# A nanobody against an oxidoreductase-like domain, mutation by mutation

## The starting design

The starting design is a nanobody (VHH) modelled against an oxidoreductase-like domain-containing protein from Gammaproteobacteria.

Target sequence: MKKPDTRTAMARLIGEIRAALPFDAPETRYCGDDCRFCAPKLLAYLESELEEWEQRLADGGRPDFGDLNRLARSARRIHRALQRNGLLPASAADAGQEHDRQTENEP

Starting nanobody: QVQLVESGGGLVQSGDSLRLSCTASGRISGISPAGWYRQAPGKRRELVADITVLGIANYADSVKGRFTISRDNTKDTVYLQMNSLKPEDTAVYYCNANFPYLGLDYWGKGTQVTVSS

Here is the predicted structure of the unmutated complex.
Amino acid sequence: MKKPDTRTAMARLIGEIRAALPFDAPETRYCGDDCRFCAPKLLAYLESELEEWEQRLADGGRPDFGDLNRLARSARRIHRALQRNGLLPASAADAGQEHDRQTENEP
Amino acid sequence: QVQLVESGGGLVQSGDSLRLSCTASGRISGISPAGWYRQAPGKRRELVADITVLGIANYADSVKGRFTISRDNTKDTVYLQMNSLKPEDTAVYYCNANFPYLGLDYWGKGTQVTVSS
């Protein structure tokens, strides 16, 4: 491990999540008919995790890479779920199968 | 939710300058590298310039010395100053913001730049 600043990485990840997901938008009050999908519940869960990490960072906490991966994975899953249910604009492009087109961002 | 809006395109003559702006509706200034891409008819979209969160710029060889990318973090806005424009610069110019930790890219709808000879 090359001593990456995981505190900075976590703060940036939190910022990305807050910008990408509609925590404040009224149209996110959608729950599916069978209650298997509920945007407000998913977003409330994720926001509580963000607030917990914001508090821990403010208190000098130091996330590890596992913490970063778990939060990123959770946020990506929720983002995809909202997108599949038409609750996000189509302006975002999935980077999954298109990862090679974004070679300038990561080693 | 992030939406990117480009402005500043238009029709100009060879040798003229234009300044493109890209404003984000969400806060991206401290978290997202950003860039300008262009696509001419029948060609693949190509990188023109990008700028890191810390303000380090990179340019395509074809525009180096003529174009300057910059950002105003207080306005969530990225600029492309295009000097000494050539007909070969004619294209639709797209703004991009990248969220590397989430693995997402955001794109604007593009602004047309046309440079007549």

Residues are numbered sequentially along each chain, without an antibody numbering scheme. All structures and binding effects described here are computed predictions, not laboratory measurements.

The binder's CDR3 lies across two target helices, one carrying R12, L13, E16 and A19, the other A75, R76 and H79. Its F99, Y101 and L102 gather around target E16, while L104 meets target H79. The binder's CDR1 and N-terminus add contacts at the edge. Each round mutates the template, meaning the best design so far, and is judged against it.

## Round 1: N98H/P100H/Y101H

In CDR3, N98 has no stable target contact and P100 grazes target E16. Y101 lies against target A9, R12, L13 and E16, and hydrogen-bonds to E16 through its backbone. The prediction for these mutations is that binding falls sharply.

No reliable pose emerges. Shrinking the tyrosine while replacing a rigid proline may disturb both packing and loop shape, and the starting design remains the template.

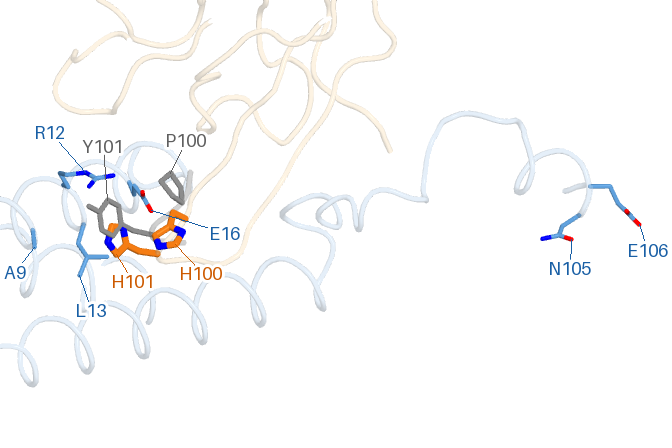
Y101H and P100H near target A9, R12, L13 and E16, with old side chains gray, new ones orange and target residues blue. Each close-up shows one of several predicted models, with close polar atoms joined by dashes; only those that persist from model to model count as bonds in the text.

## Round 2: N98A/L102V

Binder N98 makes no lasting contact, whereas L102 nestles among target L13, E16, I17 and A75. With these mutations, the modelled interaction is reinforced, and both enter the template.

A98 stays clear of the target. V102 packs against target L13 and I17, with backbone hydrogen bonds to E16 and R76. Binder L104 gains target R76 and Y106 gains H79, although V2 loses A19 and I31 loses G15. The shorter valine may seat the loop closer to the second helix, but A98 could also contribute.

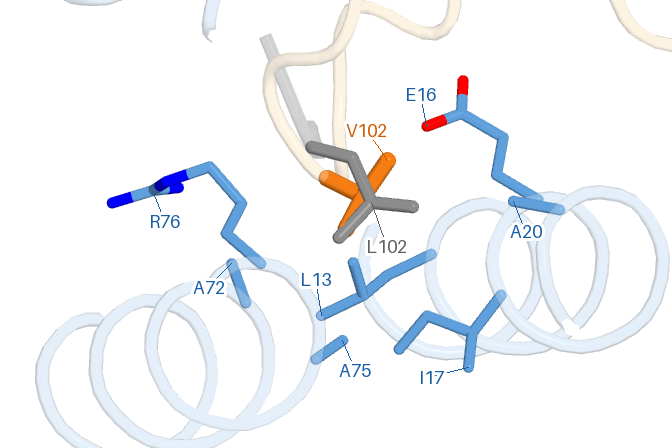
L102V among target L13, E16, I17, A75 and R76.

## Round 3: I31V/F99L/Y101G

I31 in CDR1 touches target E16, F99 covers target E16, A19 and A20, and Y101 lies along the same helix, now hydrogen-bonding to target R12. After these mutations, the binder is expected to show much lower affinity than the template.

The model cannot place it with confidence. Glycine is the main suspect, since it removes a broad packing surface and loosens the backbone.

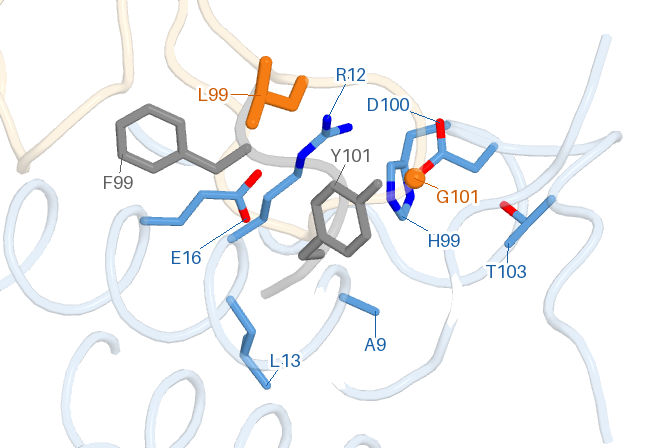
Y101G and F99L, overlaid on the template's pose, near target R12, L13 and E16.

## Round 4: F99K/P100N/D105M

Binder F99 rests on target E16, A19 and A20, P100 skims E16, and D105 has no persistent partner. The computed verdict is that binding drops steeply.

No dependable pose is found. Lysine might pair with target E16, but it probably suits the neighbouring alanines poorly, and losing proline may slacken the loop.

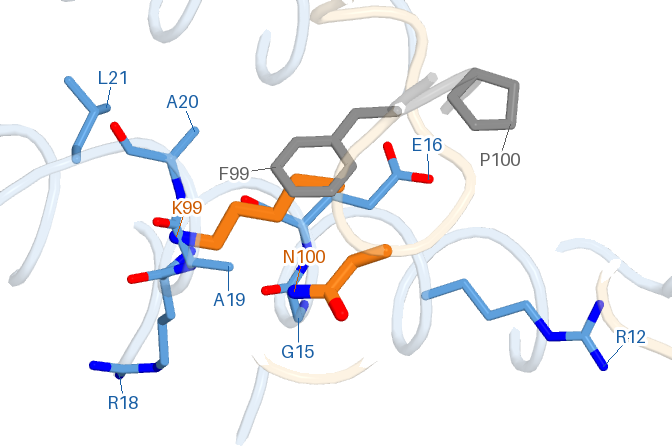
F99K and P100N, overlaid on the template's pose, near target E16, A19 and A20.

## Round 5: Y101G/L104I

Binder Y101 spans the target helix from A9 to E16, and L104 leans on target R76 and H79. Owing to this pair, the predicted interaction is severely undermined.

The binder has no clear placement. Y101G is shared with round 3, which strengthens the suspicion against it, although isoleucine's branching near the backbone may also fit badly.

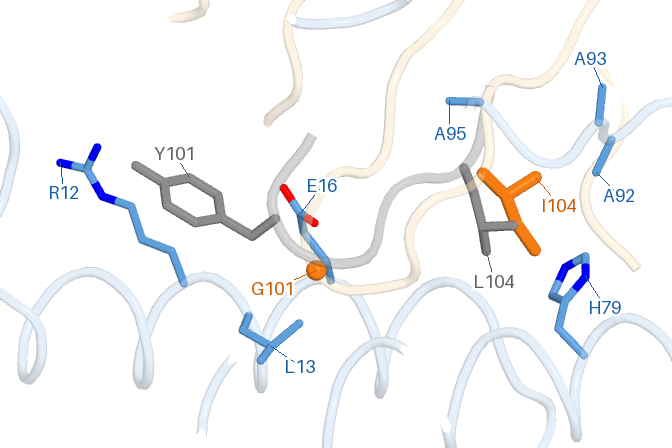
Y101G and L104I, overlaid on the template's pose, near target L13, E16 and H79.

## Round 6: I31R/V102D/L104H

Binder I31 meets target E16, V102 sits against target L13 and I17, and L104 against target R76 and H79. After these mutations, the binder is predicted to lose much of the template's affinity.

Its position becomes uncertain. Three hydrophobic side chains turn polar or charged, and burying aspartate against target L13 and I17 is plausibly the greatest cost.

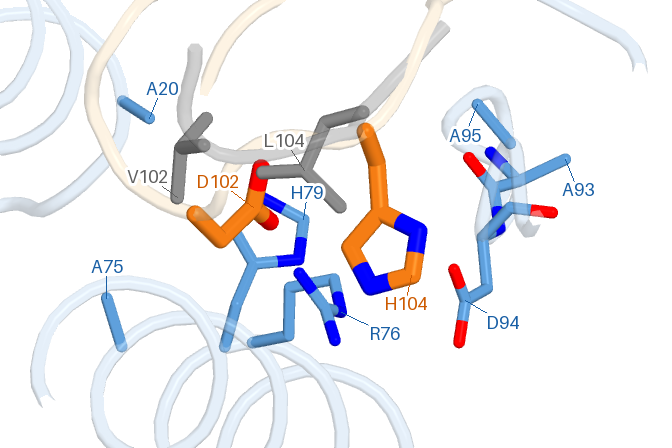
V102D and L104H, overlaid on the template's pose, near target A75, R76 and H79.

## Round 7: I31V/P33T/F99L

In CDR1, I31 contacts target E16 and P33 has no regular partner, while F99 in CDR3 covers target E16, A19 and A20. The prediction here is that binding rises, and all three mutations join the template.

V31 and L99 both pack on target E16, and T33 stays off the target. Binder R27 and I28 now reach target A19 and V102 packs on E16, while Q1 loses its backbone hydrogen bond to A19. Smaller side chains and a freer CDR1 may let that loop settle onto the helix. I31V and F99L also appeared in round 3, which points further to Y101G as the problem there.

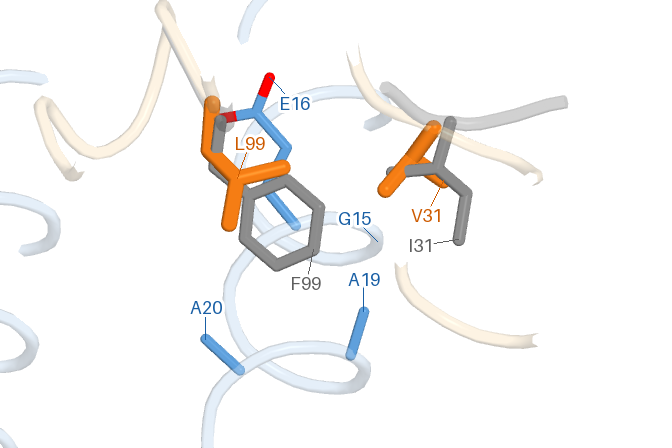
F99L and I31V beside target G15, E16, A19 and A20.

## Round 8: L99K/V102W/G103L

Binder L99 touches target E16, V102 fits against target L13, E16 and I17, and G103 brushes target R76. With these mutations, the modelled interaction is badly weakened.

No convincing pose remains. Tryptophan is probably too large for the space between the helices, though the added charge and the loss of glycine may compound this.

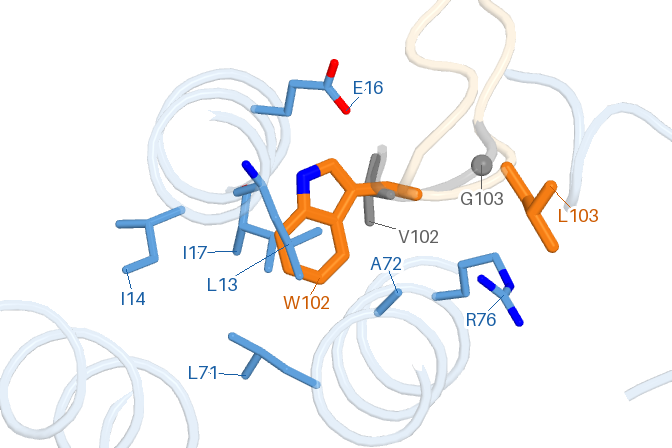
V102W and G103L, overlaid on the template's pose, near target L13, I17 and R76.

## Round 9: L104N/D105E

Binder L104 packs against target R76 and H79, while D105 only grazes target A93 and H99. After this pair, the binder is expected to fall far below the template in affinity.

The model offers no trustworthy pose. D105E keeps the charge at a peripheral position, so the likelier cause is asparagine's failure to replace leucine's nonpolar surface.

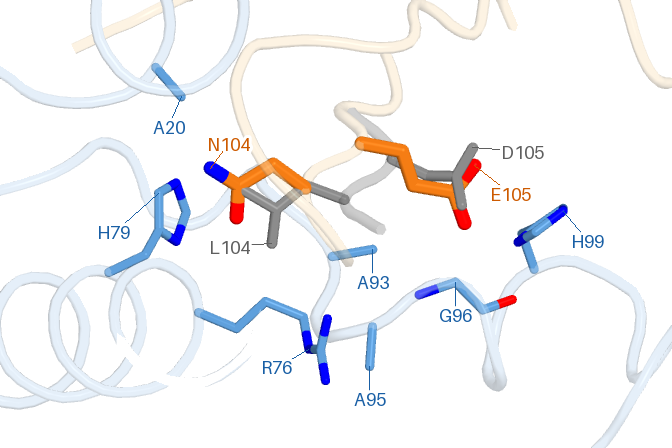
L104N and D105E, overlaid on the template's pose, near target R76, H79 and A93.

## Round 10: R27F/L54W/G103H

R27 in CDR1 packs on target A19 and forms a salt bridge with target D24. L54 in CDR2 has no stable contact, and G103 skims target R76. The computed verdict is that binding declines.

F27 hardly reaches target A19, and V31 loses target E16. W54 gains packing on target R12, while H103 only brushes R76. The new tryptophan contact apparently cannot offset the lost salt bridge and looser CDR1.

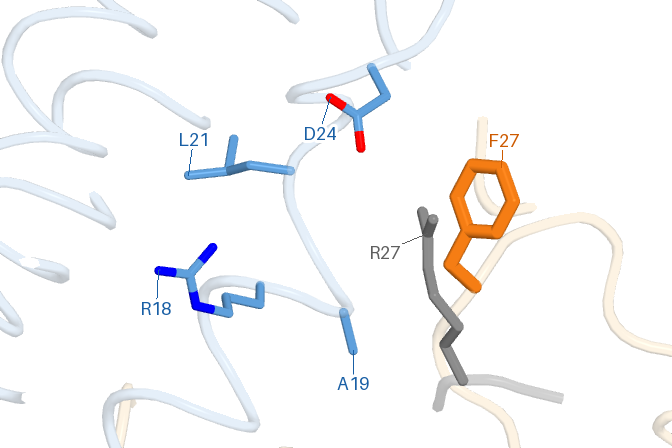
R27F beside target R18, A19, L21 and D24.

## Round 11: Y101S/G103Y

Binder Y101 now covers target P4, A9, R12, L13 and E16, whereas G103 has scant contact with target R76. Owing to these mutations, the predicted interaction is undermined.

S101 adds a hydrogen bond to target E16 but packs only on L13. Y103 packs against target R76, and V102 loses its packing on E16. These small gains seem a poor exchange for the original tyrosine's broad coverage.

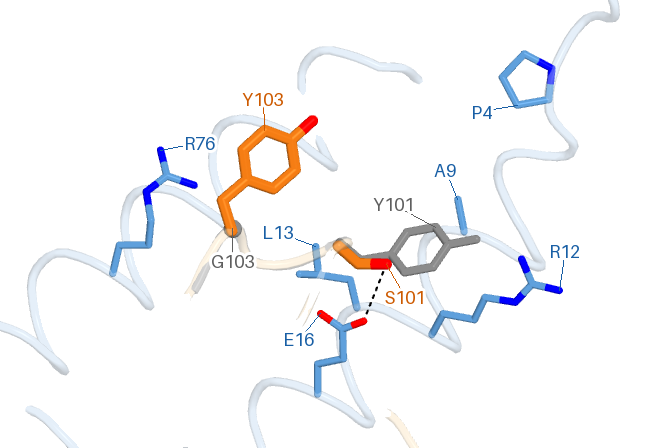
Y101S and G103Y near target P4, A9, R12, L13, E16 and R76.

## Round 12: R27W/L104Y/D105A

Binder R27 engages target A19 and D24, L104 rests on target R76 and H79, and D105 lies loosely by target A93 and H99. After these mutations, the binder shows a large predicted loss of affinity.

The pose moves. W27 keeps target A19 without the salt bridge, Y104 trades target R76 for A93, and A105 grazes A93. Binder Y106 loses target H79, and V31 loses E16. The bulkier Y104 may displace CDR3 just as CDR1 loses its charged anchor.

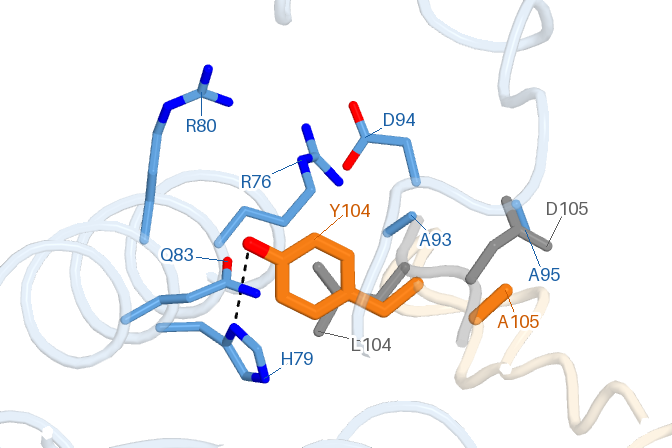
L104Y and D105A near target R76, H79 and A93.

## Round 13: V31I/L54Q/Y101H

Binder V31 touches target E16, L54 has no lasting partner, and Y101 reaches from target P4 to E16. The prediction for this set is that binding weakens.

In an altered pose, H101 keeps target R12, L13 and E16 and adds a hydrogen bond to E16, but loses P4 and A9. Neither I31 nor Q54 holds a contact, and R27 stops packing on target A19. As with serine, an extra hydrogen bond appears not to make up for shorter reach.

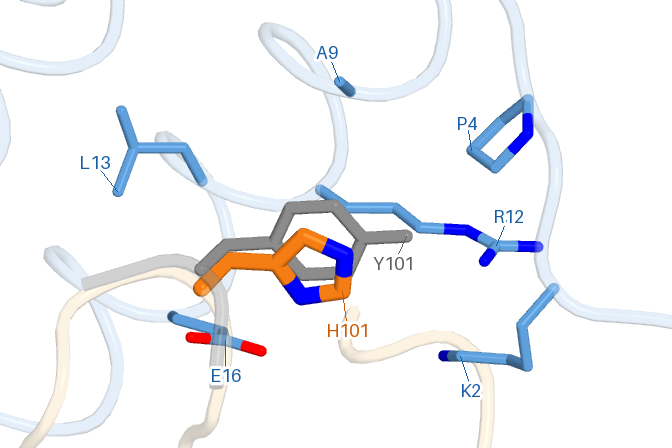
Y101H beside target P4, A9, R12, L13 and E16.

## Round 14: D105R/Y106H

Binder D105 skims target A93 and H99, while Y106 both packs against and hydrogen-bonds to target H79. With this pair, the modelled interaction is greatly weakened.

The binder shifts, and neither new residue holds the target. Q1 also loses target P89, and V31 loses E16. Histidine may be too short to reach target H79, although the charge reversal could contribute.

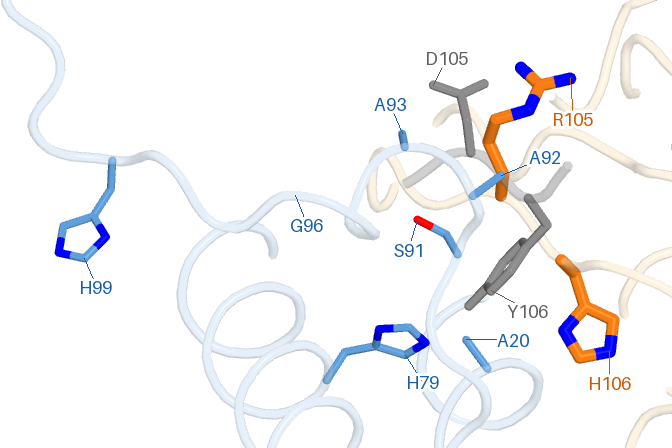
Y106H and D105R near target H79, A93 and H99.

## Round 15: L99N/L104D/Y106M

Binder L99 packs on target E16, L104 on target R76 and H79, and Y106 on H79. After these mutations, the binder is expected to have far less affinity than the template.

No reliable pose survives. Both leucines become polar and methionine lacks the tyrosine hydroxyl, so any attraction between D104 and target R76 seems insufficient.

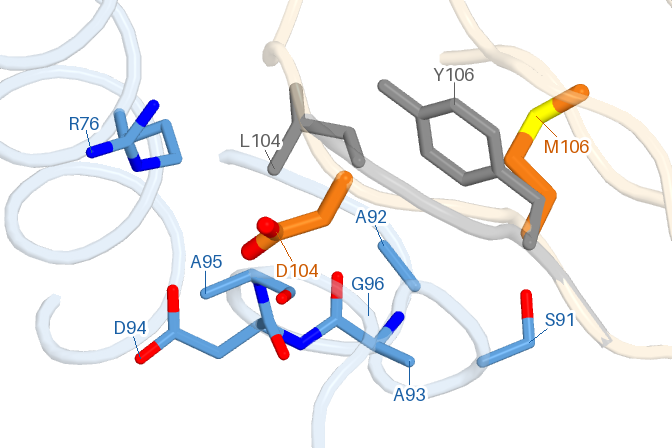
L104D and Y106M, overlaid on the template's pose, near target R76, A92 and A93.

## Round 16: L104Q/D105W

Binder L104 lies against target R76 and H79, and D105 makes glancing contact with target A93 and H99. The computed verdict is that binding falls a long way.

The model cannot settle on a placement. Glutamine approximates leucine's size but is polar, which may spoil the packing, and tryptophan may crowd the loop.

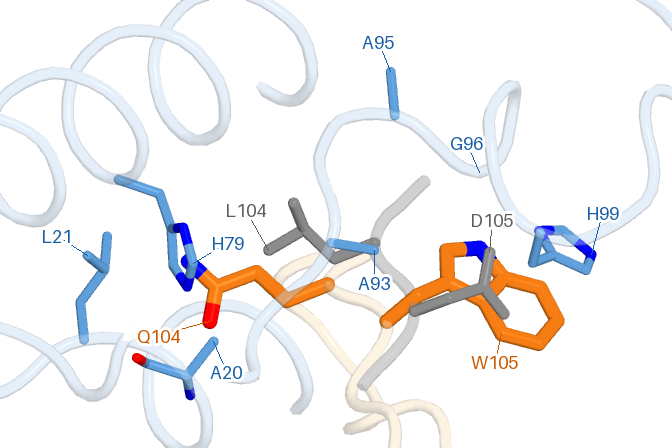
L104Q and D105W, overlaid on the template's pose, near target H79, A93 and H99.

## Round 17: Y101F/Y106P

Binder Y101 covers the target from P4 to E16, and Y106 holds target H79. Owing to these mutations, the predicted interaction is severely undermined.

No credible pose is obtained. Phenylalanine preserves the ring, so suspicion falls on proline, which removes the H79 partner and constrains the backbone. A role for the Y101 hydroxyl cannot be excluded.

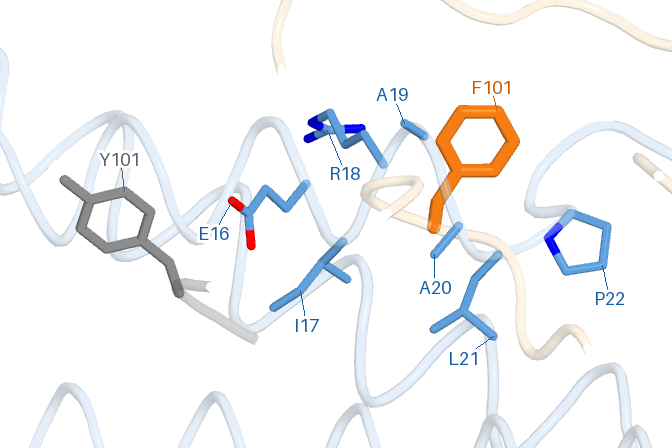
Y101F, overlaid on the template's pose, near target E16, I17, A19 and A20.

## The final design

The best design is that of round 7, carrying I31V/P33T/N98A/F99L/L102V.

Final sequence: QVQLVESGGGLVQSGDSLRLSCTASGRISGVSTAGWYRQAPGKRRELVADITVLGIANYADSVKGRFTISRDNTKDTVYLQMNSLKPEDTAVYYCNAALPYVGLDYWGKGTQVTVSS

It is predicted to bind far better than the starting design, with moderate confidence in the interface. Framework residues flank the loops: binder Q1 hydrogen-bonds to target E27 and the L87 backbone and packs on P89, while W107 rests on target A93 and H99.

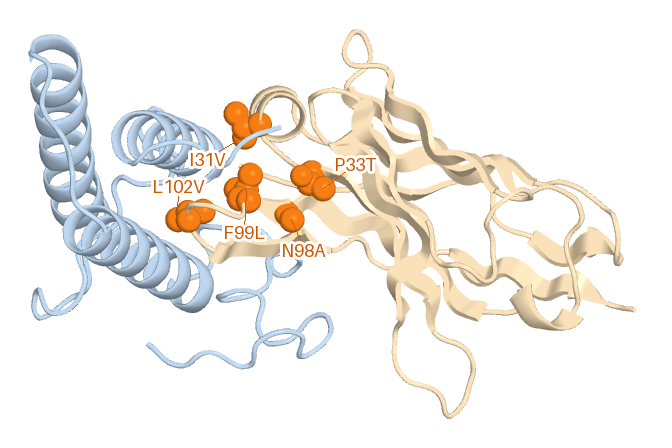
The final complex, with the target pale blue, the binder pale orange and side chains that differ from the start as orange spheres.

## What this target wants from a binder

The predictions favor a CDR3 that bridges both target helices. Binder position 101 suits tyrosine, whose ring covers the surface around target R12, L13 and E16. Position 102 suits a compact hydrophobic residue such as valine against target L13 and I17, with its backbone bonded to E16 and R76. Leucine at 104 and tyrosine at 106 hold the helix bearing target H79. Modest hydrophobic side chains at binder 31 and 99 flank target E16, and arginine at 27 pairs with target D24.

The predictions disfavor shrinking Y101, putting charge or bulk at 102, making 99 polar, and replacing R27, L104 or Y106. Added aromatic contacts at 54 or 103 do not rescue designs that give up an anchor. Because every round combines mutations, these preferences remain inferences about individual positions.